Q: The target is a HicB family antitoxin from a type II toxin-antitoxin system of Pirellulaceae: MSYYVIIETDQGYTIAGVREGSNAETAAQEAGGVLIDDARYHTLEQALNVLSAMPSPFPSKAMG

The starting binder is a nanobody: EVQLVESGGGVVQPGGSLRLSCAASGSTISGKIMAWYRQAPGKQRELVALIQSGDITLSADSVKGRFTISRVNAKDTVYLQMNSLRPEDTALYYCYMLKRVGGRNYQYWGQGTLVTVSS

A model of the two together, with the target as the first chain:
């Protein structure tokens, strides 16, 4: 993956990987969601660290 | 209290395979982000793979194509299938749960299971 993005799906926020030569909107569409912002993360761990620190409002049903 | 207990670690030759298990108690794993991290001696802990809602998985570049995370929600168990093992995969492997409820985040860690890859 060239980078990672955070997307919103009907199951909550998730991480999508962006392939070499692709773009964030394509990756979000393929993962069934929409981008929440323009941030790009170089590693999967950076993306998970950000996701784990995001405050409200996460859908509790999607997590539970 | 949420507990994560890893098992399946051991000693294996390069090119070998191992399957790690992580049994969760005190919480279901359905709907949570579950992950495996590892820490080699003298190195920082690093994310290896994660599994999200709908069983969507992602792996670190260093293990892509060799390691597969999976889970069985009915057993509250997460797995890491490790193939084509290399000496640099030697590490203590930790199970991780991210539980988000309302606006609050809860992170849980297991005690780790040791994987040694040596010729």
């Amino acid at each position: 993956m060239s980078y990672y993005v955070i997307i919103e799906t009907d199951q909550g926020y998730t991480i999508a990987g962006v392939r070499e030569g692709s773009n964030a909107e394509t990756a979000a569409q393929e993962a069934g969601g929409v981008l929440i912002d323009d941030a790009r993360y170089h590693t999967l761990e950076q993306a998970l660290n950000v996701l784990s620190a995001m405050p409200s409002p996460f859908p509790s049903k999607a997590m539970g | 209290e949420v507990q994560l207990v890893e098992s399946g670690g051991g000693v294996v030759q390069p090119g070998g395979s191992l399957r790690l298990s992580c049994a969760a108690s005190g919480s279901t794993i359905s709907g949570k982000i579950m992950a495996w991290y590892r820490q080699a001696p003298g190195k920082q802990r690093e994310l290896v793979a994660l599994i999200q809602s709908g069983d969507i998985t992602l792996s670190a570049d260093s293990v892509k194509g060799r390691f597969t995370i999976s889970r069985v929600n009915a057993k509250d168990t997460v797995y890491l299938q490790m193939n084509s093992l290399r000496p640099e995969d030697t590490a203590l492997y930790y199970c991780y749960m991210l539980k988000r409820v309302g606006g609050r985040n809860y992170q849980y860690w297991g005690q780790g299971t040791l994987v040694t890859v040596s010729s």

How does it sit?

A: All structures and binding outcomes here are computed, not measured, and numbering is sequential along each chain. The binder's Tyr37, Leu47 and Leu50 cover a target helix around Leu44 and Leu48. In CDR2, Gln52 hydrogen-bonds to the target's strand backbone at Ile15. In CDR3, Asn105 hydrogen-bonds to the backbone of target Ser52 and Met54.

Q: Asn105 also rests against target Ser52. Does aspartate in place of Asn105 help or hurt?

A: It hurts predicted binding badly, leaving no reliable pose. Aspartate's side chain cannot donate hydrogen bonds, so it probably suits the target's backbone carbonyls poorly.

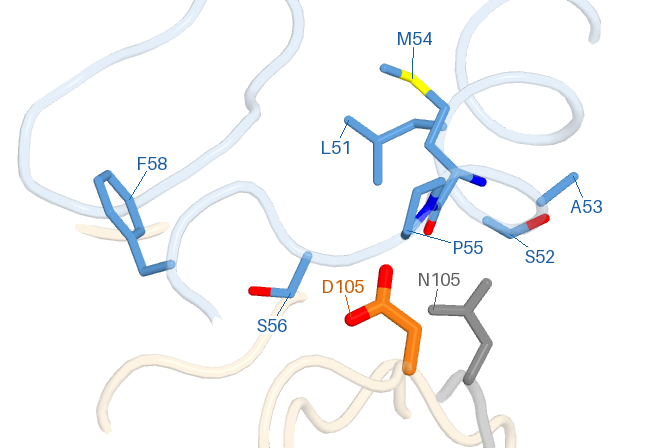
Aspartate in place of Asn105 near target Ser52 and Met54, with the old side chain gray, the new one orange and target residues blue. Here and below, any dashes link polar atoms that lie close in one sampled model; some don't hold up in repeat predictions, and the text doesn't count them.

Q: Gly31 in CDR1 has no steady contact, while Leu58 in CDR2 meets target Ile15 and Leu44. Is the binder improved by glutamate in place of Gly31 and isoleucine in place of Leu58?

A: It appears not; predicted binding worsens, and the pose is uncertain. Either the added charge or the altered branching could be responsible.

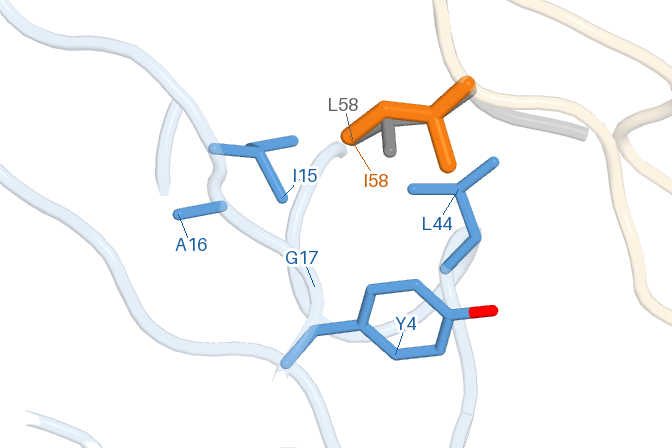
Isoleucine in place of Leu58, near target Tyr4, Ile15 and Leu44.

Q: Ser59 in CDR2 grazes target Tyr4 and Leu44. Would you expect valine in place of Ser59, with aspartate in place of Asn105, to help engagement?

A: No, it should greatly hinder it. No dependable pose emerges. Aspartate was damaging alone, so this says little about valine.

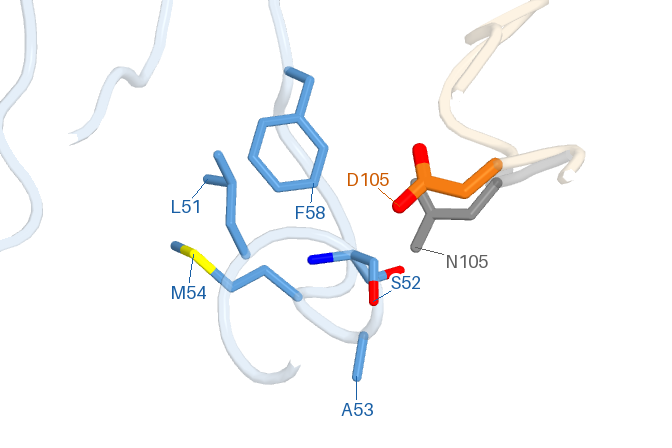
Aspartate in place of Asn105, laid onto the earlier design's pose near target Ser52 and Met54.

Q: Ile56 in CDR2 makes no lasting contact. Would the variant with serine in its place bind more weakly or more strongly?

A: More strongly, by prediction, and it becomes the baseline, the design that further substitutions build on. Serine makes no lasting contact either, so contacts don't explain the gain.

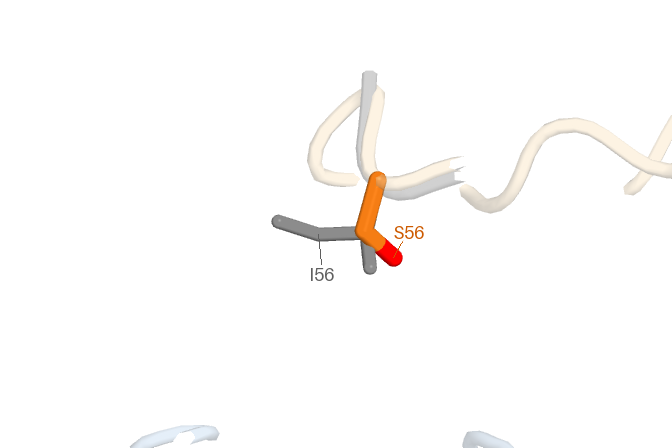
Serine in place of Ile56, with no target residue close enough to show.

Q: Arg100 in CDR3 now brushes target Tyr13 and Leu51. Tell me whether the variant with tyrosine in its place gains or loses affinity.

A: Neither; predicted affinity is about the same, and arginine stays. Tyrosine lies against the target's Ser56, perhaps trading one modest contact for another.

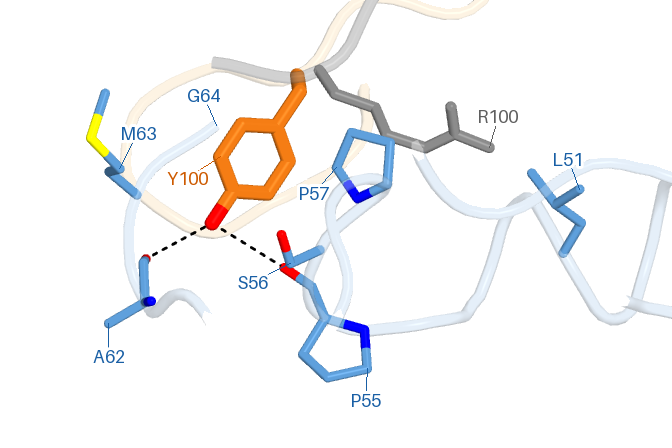
Tyrosine in place of Arg100, near target Leu51 and Ser56.

Q: Ile33 in CDR1 skims target Tyr13, Leu48 and Leu51, and Leu98 in CDR3 rests on target Ser52. Do valine in place of Ile33 and isoleucine in place of Leu98 strengthen, weaken or preserve binding?

A: They weaken it, by this estimate. Ile98 still meets target Ser52, while Val33 skims only the leucines. Valine's shorter reach may matter, but neither substitution is isolated.

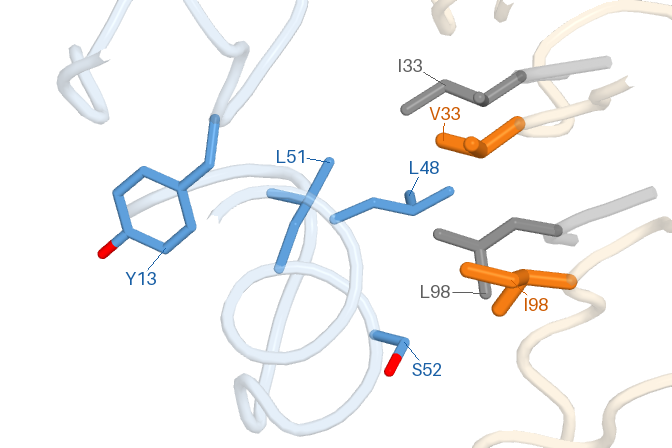
Valine in place of Ile33 and isoleucine in place of Leu98, near target Leu48, Leu51 and Ser52.

Q: Gln107 in CDR3 just reaches target Ser52. Does lysine in its place, with leucine in place of the lightly engaged Ile33, help or hurt?

A: The pair helps in the model, and both join the baseline. Leu33 settles against target Leu48, while Lys107 stays in light contact with Ser52. Better hydrophobic packing is a plausible reason, though lysine may contribute.

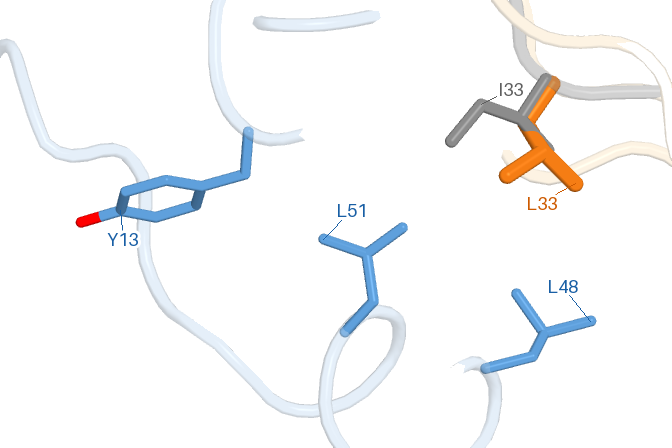
Leucine in place of Ile33, near target Tyr13, Leu48 and Leu51.

Q: Leu58 now nestles against target Tyr4, Ile15 and Leu44, and Leu98 against target Ser52. Is the binder improved by isoleucine in place of Leu58 and aspartate in place of Leu98?

A: It appears not; predicted binding worsens sharply, with no trustworthy pose. Burying aspartate's charge could be costly, though Ile58 also appeared in an earlier weaker variant.

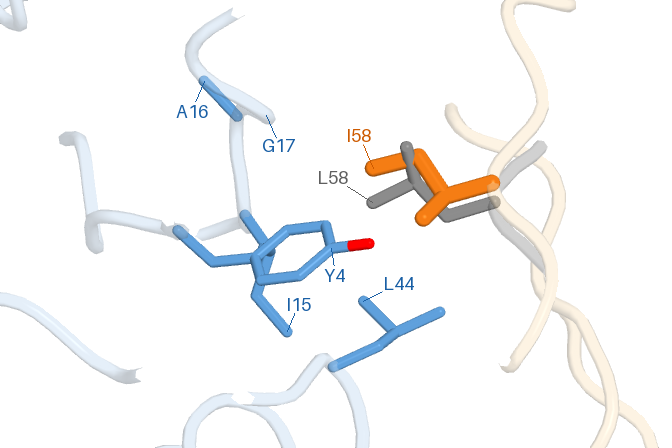
Isoleucine in place of Leu58, beside target Tyr4, Ile15 and Leu44.

Q: The binder's Gln52 lies against target Thr14 and Ile15, bonding to the latter's backbone. Would you expect glutamate in its place to help engagement?

A: No, it should hinder it severely. The model cannot place the binder confidently. Glutamate keeps the shape but replaces a neutral hydrogen-bond donor with a charge, suggesting that the amide matters.

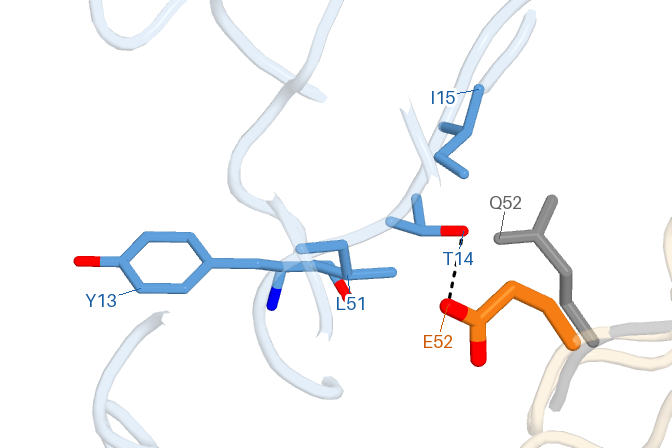
Glutamate in place of Gln52, near target Thr14 and Ile15.

Q: Lys32 in CDR1 has no stable contact. With asparagine in its place, and tyrosine in place of the strand-binding Gln52, would binding be weaker or stronger than the baseline's?

A: Much weaker, by prediction, and the pose is unresolved. A bulky ring probably cannot reproduce glutamine's backbone bond, although asparagine's effect isn't separated here.

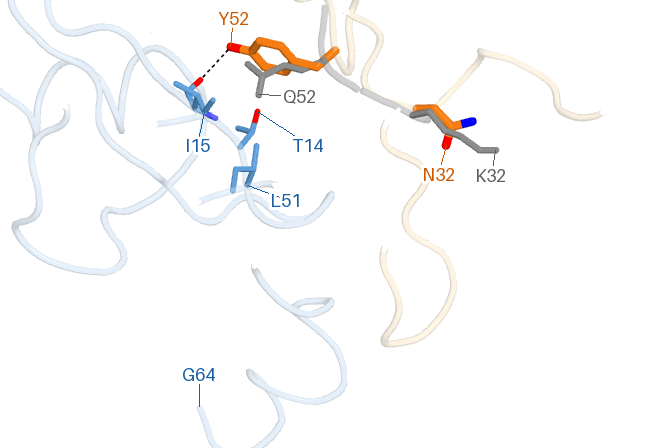
Tyrosine in place of Gln52 and asparagine in place of Lys32, with target Thr14, Ile15 and Leu51.

Q: In this baseline, Arg100 hydrogen-bonds to the backbone of target Leu51 and Met54, and Ser59 grazes target Tyr4 and Leu44. Tell me whether isoleucine in place of each gains or loses affinity.

A: The variant loses a great deal of predicted affinity. Ile59 keeps the same faint contacts, while Ile100 only brushes target Ser56 and Ser60. The lost hydrogen bonds may explain it, since tyrosine was tolerated at 100 in a baseline that lacked them. Ile59 could share the blame.

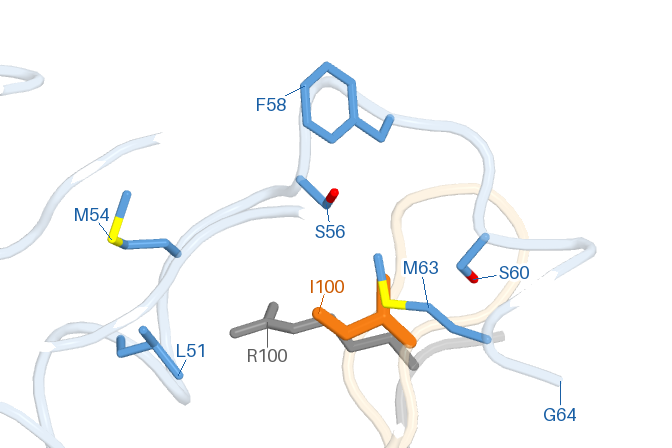
Isoleucine in place of Arg100, near target Leu51, Met54, Ser56 and Ser60.

Q: Leu50 in CDR2 covers target Leu44 and Leu48, and Gly31 still lacks a steady partner. What is your best estimate for phenylalanine in place of Leu50 with lysine in place of Gly31?

A: Binding weakens greatly, by this estimate, and no reliable pose remains. The ring may crowd the target helix, but both variants that replace Gly31 fare worse, so the cause is uncertain.

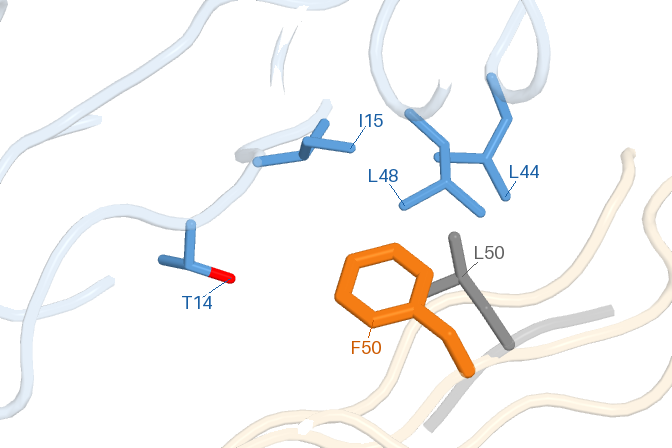
Phenylalanine in place of Leu50, near target Leu44 and Leu48.

Q: Gly103 in CDR3 skims target Pro55, Ser56 and Lys61. Does asparagine in its place, with valine in place of Gln52 at the target strand, help or hurt?

A: The pair hurts modelled binding badly and leaves the placement uncertain. Valine's side chain cannot hydrogen-bond, which fits the other losses at 52, though replacing glycine could also strain CDR3.

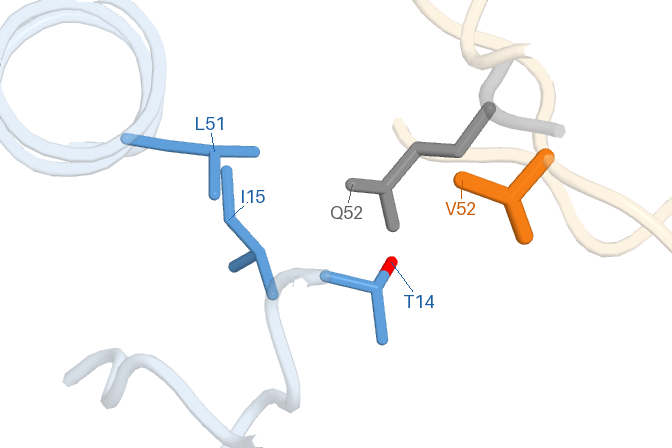
Valine in place of Gln52, near target Thr14 and Ile15.

Q: Gly54 in CDR2 just reaches target Gln11. Is the binder improved by glutamine in its place?

A: It appears not; predicted binding hardly changes, and glycine stays. Glutamine makes the same marginal contact, suggesting spare room with little to grip.

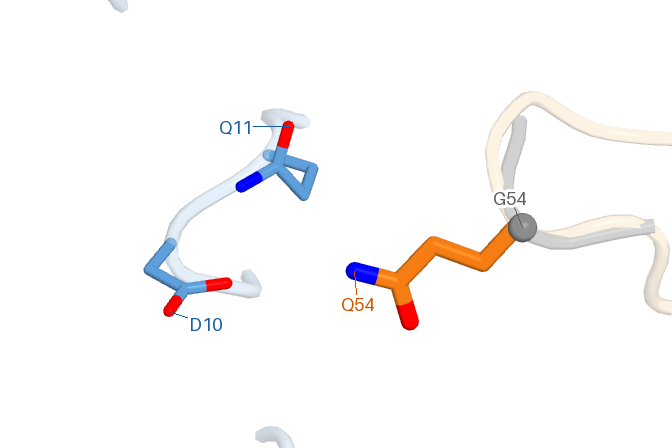
Glutamine in place of Gly54, near target Asp10 and Gln11.

Q: Leu33 rests on target Leu48, and Tyr96 in CDR3 brushes target Leu48 and Ser52. Would you expect threonine in place of Leu33 and histidine in place of Tyr96 to help engagement?

A: No, they should hinder it greatly. Thr33 only grazes Leu48, His96 has no steady contact, and the binder's Tyr37 loses its hold on Leu48 too. Together, these smaller, more polar residues seem to undo that leucine's hydrophobic cover.

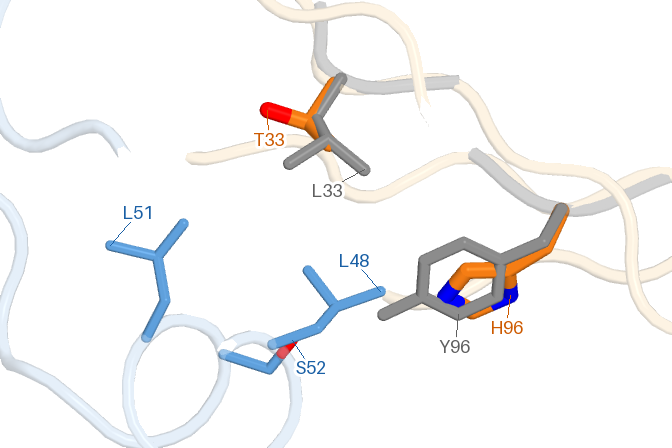
Threonine in place of Leu33 and histidine in place of Tyr96, near target Leu48, Leu51 and Ser52.

Q: Ser53 in CDR2 lightly touches target Gln11, while Lys32 has no stable contact. Would alanine in place of Ser53 and asparagine in place of Lys32 make binding weaker or stronger?

A: Stronger, by prediction, and both enter the baseline. Ala53 still only brushes Gln11 and Asn32 finds no steady partner, so the contacts leave the gain unexplained.

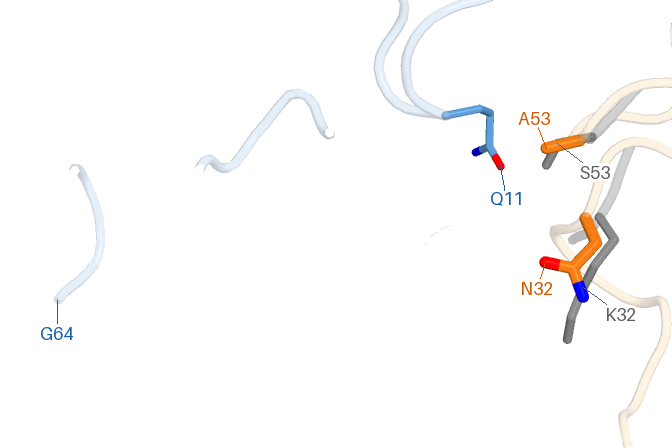
Alanine in place of Ser53 and asparagine in place of Lys32, with target Gln11 and Gly64.

Q: Leu58 sits against target Tyr4, Ile15 and Leu44. Tell me whether the variant with phenylalanine in its place gains or loses affinity.

A: It loses predicted affinity heavily, so leucine stays. The ring keeps those neighbors and adds target Ala16 and Gly17. Contacts alone don't explain the loss, but the extra bulk may strain the fit.

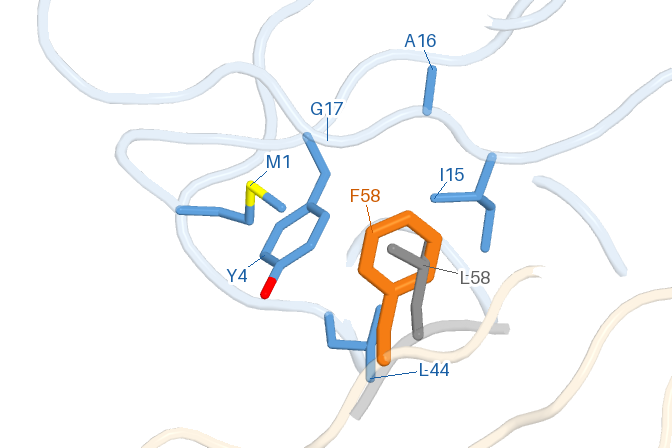
Phenylalanine in place of Leu58, near target Tyr4, Ile15, Ala16, Gly17 and Leu44.

Q: Which design comes out best?

A: The one with asparagine in place of Lys32, leucine in place of Ile33, alanine in place of Ser53, serine in place of Ile56 and lysine in place of Gln107. It has a confidently modelled interface and is predicted to bind far better than the start: EVQLVESGGGVVQPGGSLRLSCAASGSTISGNLMAWYRQAPGKQRELVALIQAGDSTLSADSVKGRFTISRVNAKDTVYLQMNSLRPEDTALYYCYMLKRVGGRNYKYWGQGTLVTVSS

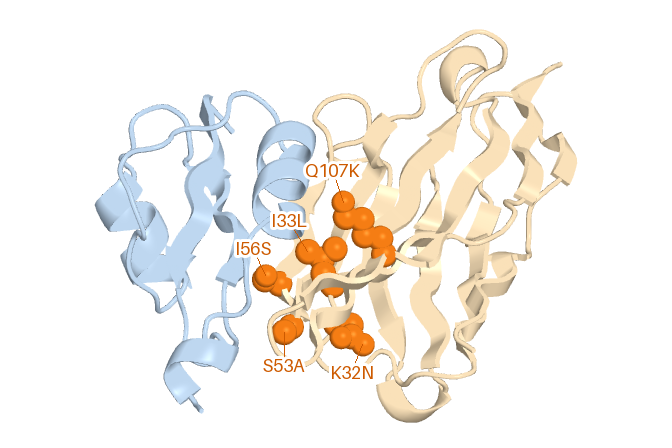
The whole final complex, with the target pale blue, the binder pale orange and side chains that differ from the start as orange spheres.

Q: What does this target want from a binder?

A: The predictions favor a fitted hydrophobic cover over target Leu44 and Leu48, supplied by the binder's Leu33, Tyr37, Leu47 and Leu50. Leu58 extends it to target Tyr4 and Ile15, while Leu98 and Lys107 rest on target Ser52.

They also favor hydrogen-bond donors facing the target's backbone: Gln52 to Ile15, Arg100 to Leu51 and Met54, and Asn105 to Ser52 and Met54. The binder's Lys64 adds a modelled bond to target Tyr4.

The clearest things to avoid are acidic replacements at binder positions 52 and 105, and phenylalanine at 58. Paired substitutions also argue, less firmly, against a small side chain at 33, a ring at 50, a negative charge at 98 and isoleucine at 100. Positions with little or no contact can still matter, as the predicted gain from the binder's Ser56 shows.